# Minibinder edits against a VapC family toxin

The target is a type II toxin-antitoxin system VapC family toxin from an unclassified Hydrogenobaculum.

Target sequence: MLLLDTNIILEIALEQDNAQECVNLLEQYDKIDFFISDFSIHSIGVILNKRNNLEKLDKLIEDLRLVLKAILSLDHYYDLKRLINIMKAFDLDFDDAYQYRIAEKYKLTIVSFDKDFDKTKLGKRTPTEILQTINH

Starting binder: NEADRRFKSDEEMRAYFRRYAEEEEGADPAIIDKFVSGTSARKLRFLYRLPFLFLALFRRYAKQ

Folding the sequences together gives this model.
Amino acid sequence: MLLLDTNIILEIALEQDNAQECVNLLEQYDKIDFFISDFSIHSIGVILNKRNNLEKLDKLIEDLRLVLKAILSLDHYYDLKRLINIMKAFDLDFDDAYQYRIAEKYKLTIVSFDKDFDKTKLGKRTPTEILQTINH
Amino acid sequence: NEADRRFKSDEEMRAYFRRYAEEEEGADPAIIDKFVSGTSARKLRFLYRLPFLFLALFRRYAKQ
Repeated sequence: MLLLDTNIILEIALEQDNAQECVNLLEQYDKIDFFISDFSIHSIGVILNKRNNLEKLDKLIEDLRLVLKAILSLDHYYDLKRLINIMKAFDLDFDDAYQYRIAEKYKLTIVSFDKDFDKTKLGKRTPTEILQTINH
Repeated sequence: NEADRRFKSDEEMRAYFRRYAEEEEGADPAIIDKFVSGTSARKLRFLYRLPFLFLALFRRYAKQ
């Protein structure tokens, strides 16, 4: 069960160098449950709207609906207090701490290119690292 | 798979993707054909239901 960090989707949507690597991971959706946070959806929406790409956003959402198992959120005051403790413990900014708490709460592996997760207890994996564990 | 029911052969599926890319992007047919022929049939069956992902990969390829 994997939590896809925002940069995984943005690599595809913004046609970046790692787009193929990210799509290769998503190809495994029949074998792996993929999740995303409401924060990641919000961030993607803001970024694509700022780039005047609402048509892209609409099409992306339709594809994600077929690939993602669910969109997850934090909905309890304990979660908010836990964010502060995560930020202090691992020297994370609020955005990364939100993703970390989602992964912690729902027992997910974080998939991201962001090395800031490397100093955390959960860590992260890249799409290639996940694919290597499936394919060996 | 929905692609397996839609297409009777891998070549029919590749023809669909070539038309789709030409209609959506208006790109050079030679570039489209190279991309579609170079993409595995397994990946194209995955992408059949995911047109955004297909076009994103094609656009990244065409920039090179």

All complexes here are computed models, and the binding outcomes drawn from them are predictions rather than measurements.

1. The first candidate is L47I/R59D. Binder L47 grazes target V23, while binder R59 forms a salt bridge with target E15 and lies near target K56. Where these edits are made, predicted affinity drops sharply, and the binder cannot be placed reliably. Aspartate probably repels E15, though its effect cannot be separated from that of L47I.

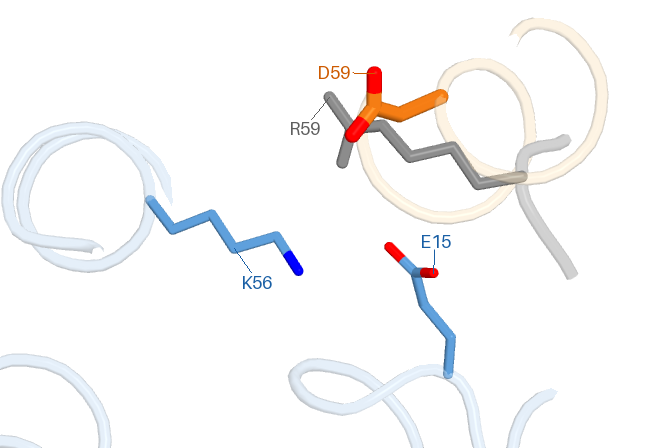
R59D laid onto the earlier pose, with the old side chain gray, the new one orange, and target E15 and K56 blue. The close-ups each come from a single predicted structure, whose polar contacts are dashed; the discussion ignores those that don't recur across predictions.

2. L47R alone changes the helix 4 leucine that grazes target V23. The predicted interaction suffers, and no dependable binding pose emerges. A long, charged side chain may fit poorly beside the nonpolar valine.

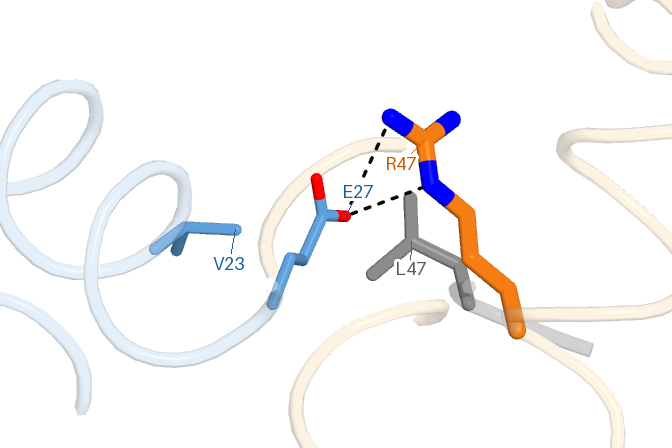
L47R with target V23 and E27.

3. K43W/F52S replaces a lysine that bonds with target N24 and E27, and a helix 5 phenylalanine lying against target A13, K56, K59, L60 and D63. The pair is predicted to be a strongly affinity-reducing change. The new contacts are uncertain. Serine cannot fill the ring's space, a likely cause, although the bulky tryptophan may contribute.

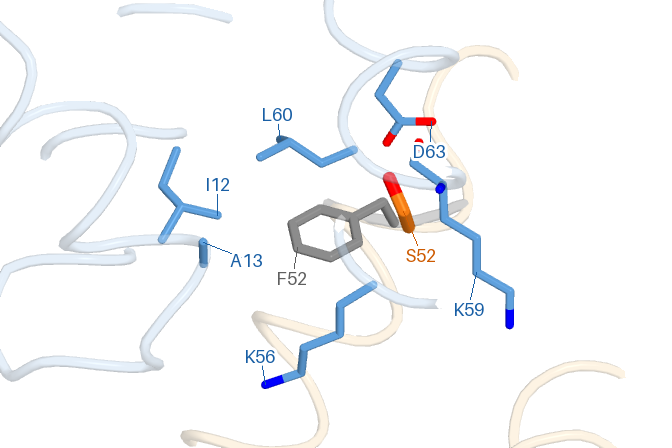
F52S laid onto the earlier pose, with target I12, A13, K56, K59, L60 and D63.

4. L50I/A56P alters a loop leucine touching target D63, L66 and V67, and an alanine touching target I12. Carrying both, the binder is greatly impaired in predicted binding relative to the best design so far. Its placement is unclear. Proline may distort helix 5, and the branched isoleucine may crowd the loop.

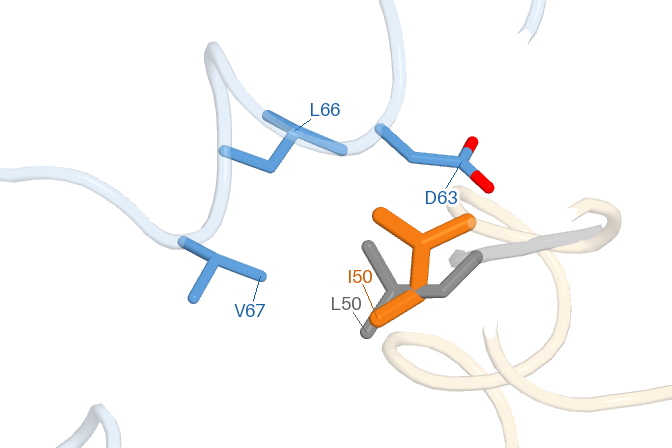
L50I with target D63, L66 and V67.

5. R60Y replaces a helix 5 arginine that rests on target E15 and Q16, hydrogen-bonds to the Q16 backbone and forms a salt bridge with target D17. In predicted binding, this candidate roughly matches the best design so far and is not kept. Tyrosine touches all three residues and hydrogen-bonds to D17, suggesting that the charge is dispensable. Elsewhere, binder F52 and L53 gain contacts while F46 loses some.

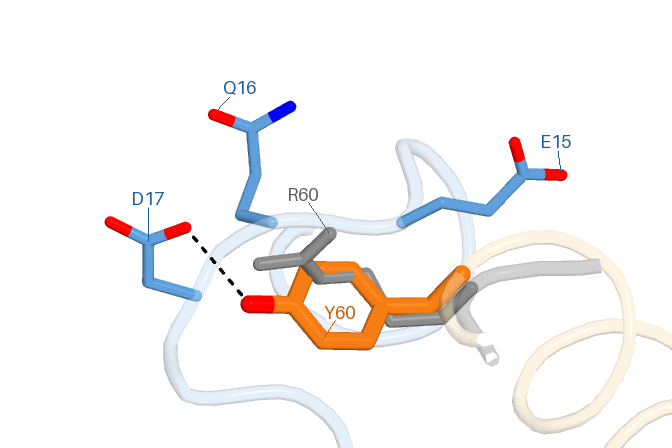
R60Y with target E15, Q16 and D17.

6. E24D shortens a helix 2 glutamate that forms a salt bridge with target K59. When it is introduced, the modelled complex is about as tight as before, and the edit is dropped. Aspartate makes no lasting target contact, so the bridge probably adds little.

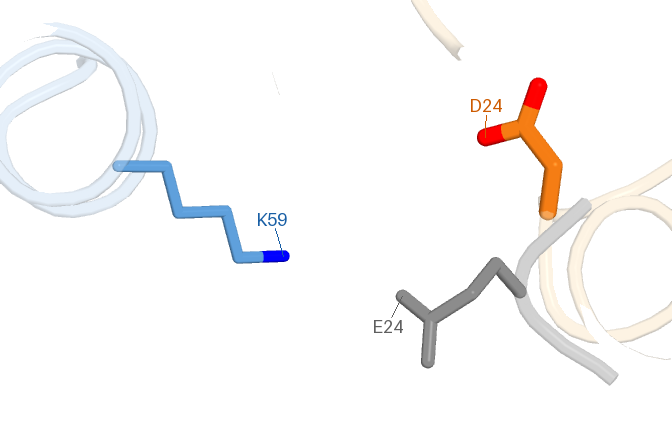
E24D with target K59.

7. R49Y/P51N changes the residues flanking the binder's loop at position 50. Both brush target D63, and R49 also brushes target Y29 and L66. Where these edits are made, predicted affinity falls, with no well-defined pose. Losing proline may loosen the start of helix 5, or tyrosine may fit poorly.

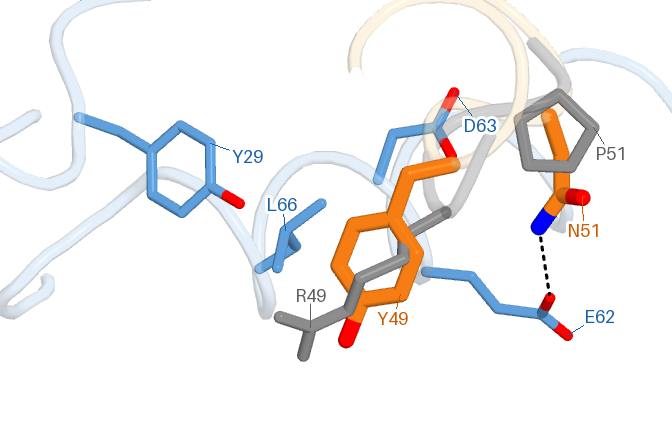
R49Y/P51N with target Y29, E62, D63 and L66.

8. L57Y replaces a helix 5 leucine seated on target A19, Q20 and V23. The computed interaction suffers, and the binder's position becomes uncertain. This small patch may not accommodate a large ring with a polar tip.

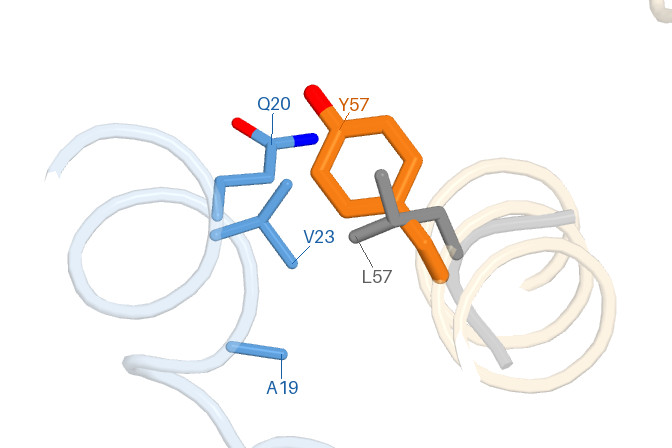
L57Y with target A19, Q20 and V23.

9. L47M/F52Q changes the leucine near target V23 and the ring lying between target A13 and the helix bearing target L60. The pair is an affinity-reducing change in the prediction, and yields no trustworthy pose. Polar glutamine is probably a poor substitute for that ring, though methionine may share the cost.

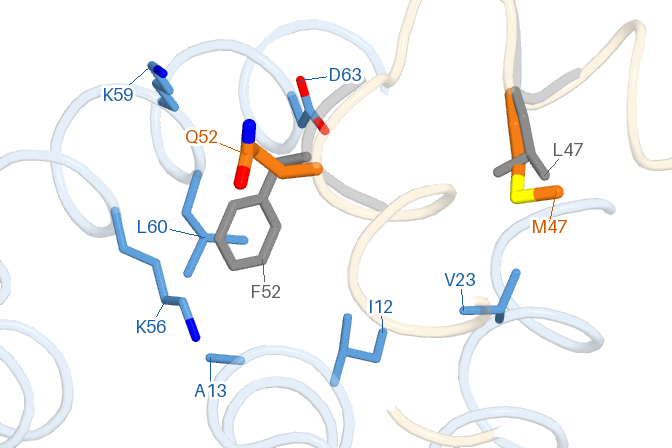
L47M/F52Q with target I12, A13, V23, K56, K59, L60 and D63.

10. L57A trims the leucine on target A19, Q20 and V23. Carrying it, the binder is severely impaired in predicted binding and has no clear placement. Alanine probably leaves the patch uncovered. Together with L57Y, this suggests that the site needs a particular size and shape.

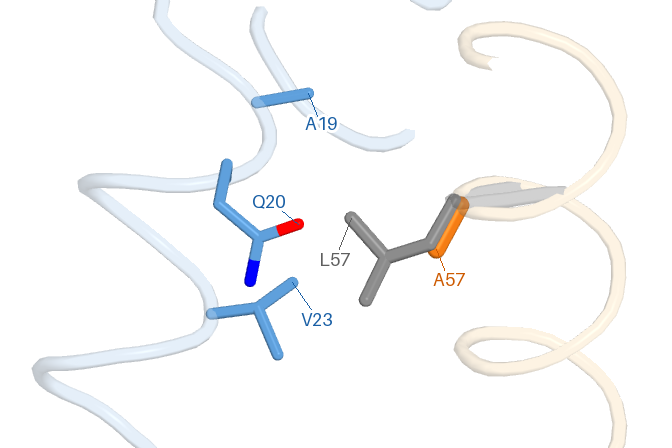
L57A laid onto the earlier pose, with target A19, Q20 and V23.

11. L47V/L53Y changes the leucine beside target V23 and a helix 5 leucine that contacts target I12 and D63. This candidate is predicted to underperform the best design so far, and its contacts cannot be assigned. Tyrosine may crowd the spot where the binder's backbone hydrogen-bonds to D63, but neither edit is tested alone.

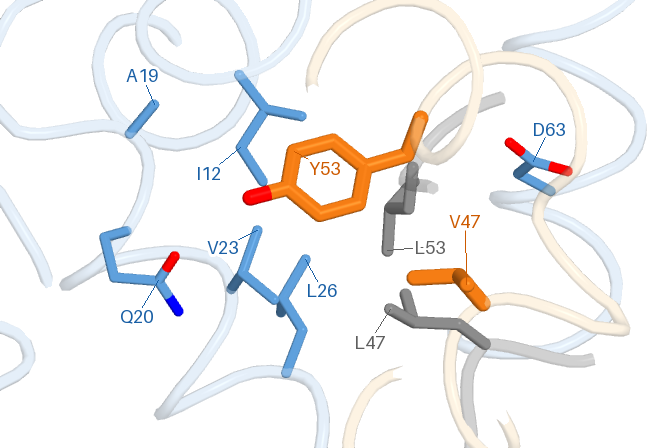
L47V/L53Y with target I12, A19, Q20, V23, L26 and D63.

12. E24R/L57V reverses the charge facing target K59 and shortens the leucine on target A19, Q20 and V23. When both are introduced, the modelled complex is much weaker, with no settled arrangement. Valine may fall short of the patch, as alanine seems to, and arginine may repel K59.

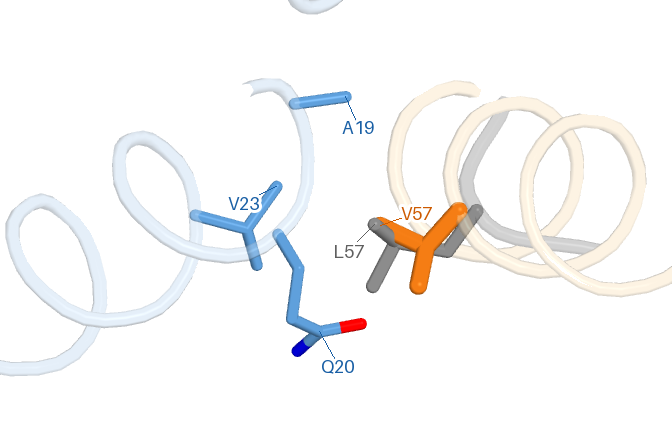
L57V with target A19, Q20 and V23.

13. L50A trims the loop leucine touching target D63, L66 and V67. Where this edit is made, predicted affinity climbs steeply, and the candidate becomes the best design so far. Alanine keeps only the D63 contact, so the contacts alone do not explain the gain. A smaller residue may let the neighbouring helices seat with less strain.

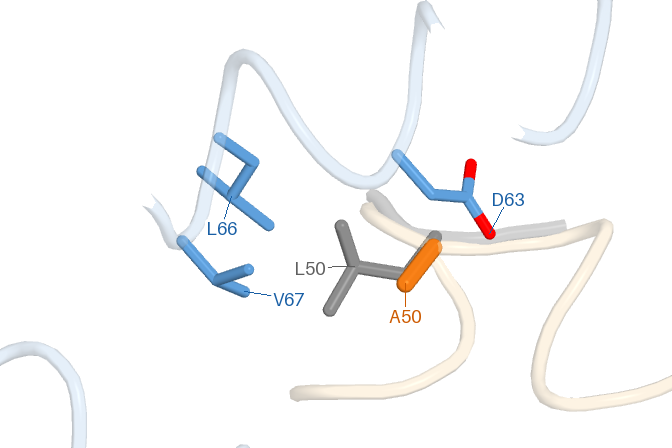
L50A with target D63, L66 and V67.

14. D4N/K43M is added to the L50A design. Binder D4, in helix 1, has no lasting target contact, while K43, in helix 4, hydrogen-bonds to target N24 and forms a salt bridge with target E27. The predicted interaction benefits, and both edits are kept. Methionine lies against target V23, N24 and E27, binder R42 now reaches E27, and binder N4 still makes no stable contact. Nonpolar packing may outweigh the lost polar bonds, though an indirect effect of D4N is possible.

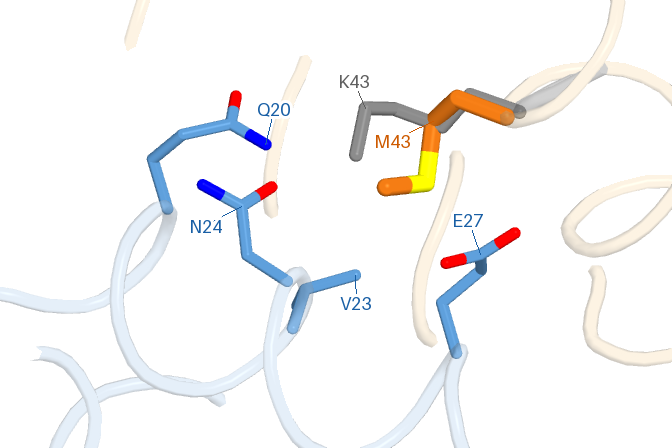
K43M with target Q20, V23, N24 and E27.

15. F46Y adds a hydroxyl to the helix 4 ring that now sits among target L26, E27, Y29 and V67. It is predicted to be a strongly affinity-reducing change. Tyrosine touches the same residues, so the contacts offer no explanation. The hydroxyl may be partly buried without a hydrogen-bond partner.

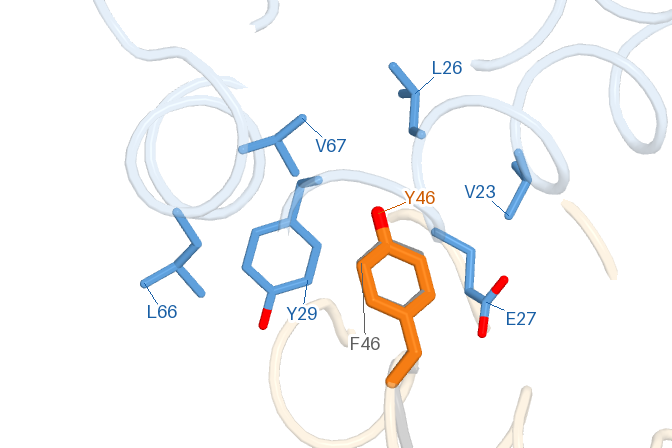
F46Y with target V23, L26, E27, Y29, L66 and V67.

16. R49Q/R60V replaces two binder arginines. R49 now hydrogen-bonds to target Y29 and touches target L66, while R60 engages target E15, Q16 and D17. Carrying the pair, the binder is improved in predicted binding over the best design so far, and both edits are kept. Glutamine retains the Y29 bond, and valine touches only E15. Binder F46 reaches L66 and binder K63 hydrogen-bonds to the E15 backbone, while binder F52 no longer rests against target D63. The shorter side chains may let their neighbours settle better, but neither edit can be credited alone.

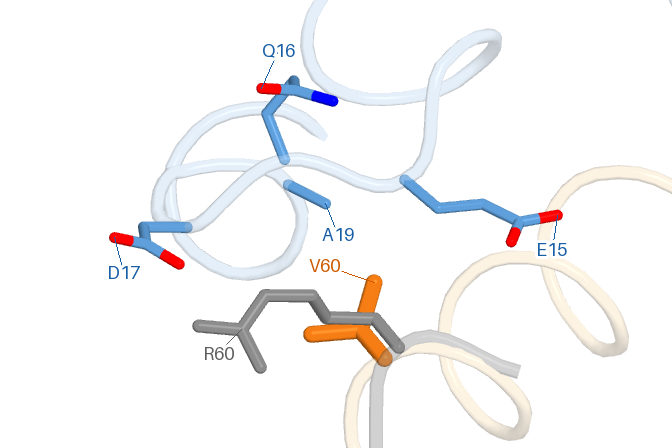
R60V with target E15, Q16, D17 and A19.

17. F46V removes the ring surrounded by target L26, E27, Y29, L66 and V67. This candidate underperforms the best design so far by a wide predicted margin and gives no reliable pose. Valine is probably too short to fill the site. With F46Y, this points to a need for a large, wholly nonpolar side chain.

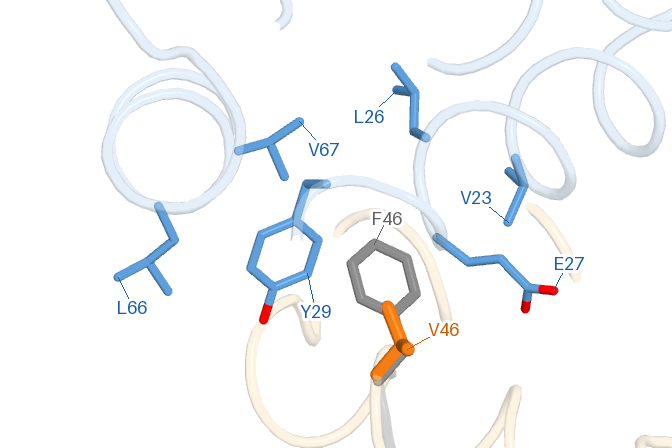
F46V with target V23, L26, E27, Y29, L66 and V67.

The best design overall is candidate 16, carrying D4N/K43M/R49Q/L50A/R60V. It is predicted to bind far better than the starting binder, and its interface is modelled with confidence.

Final binder: NEANRRFKSDEEMRAYFRRYAEEEEGADPAIIDKFVSGTSARMLRFLYQAPFLFLALFRVYAKQ

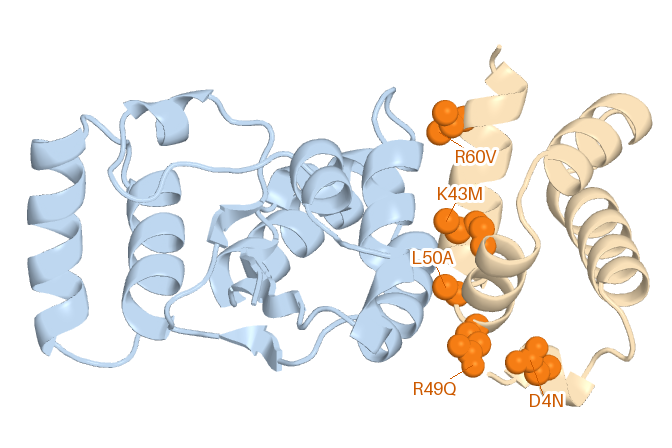
The final complex, with the target pale blue, the binder pale orange and the side chains that differ from the start as orange spheres.

Against this target, the predictions favor a closely fitted nonpolar face on binder helices 4 and 5. Single edits give the clearest support to phenylalanine at 46, among target L26, Y29, L66 and V67, to leucine at 57, on target A19, Q20 and V23, and to a small alanine at loop position 50. Paired edits suggest keeping binder F52, L53 and A56 against the surface around target I12, A13 and L60, with the backbones of F52 and L53 bonded to target D63. They are also consistent with methionine at 43, glutamine at 49 and valine at 60.

The starting salt bridges from binder positions 24, 43 and 60 appear dispensable, whereas the one from binder R59 to target E15 may be worth keeping. The predictions disfavor tyrosine or a much smaller residue at 46 or 57, and arginine at 47. With less certainty, they also argue against a polar residue at 52, proline at 56 and an acidic residue at 59.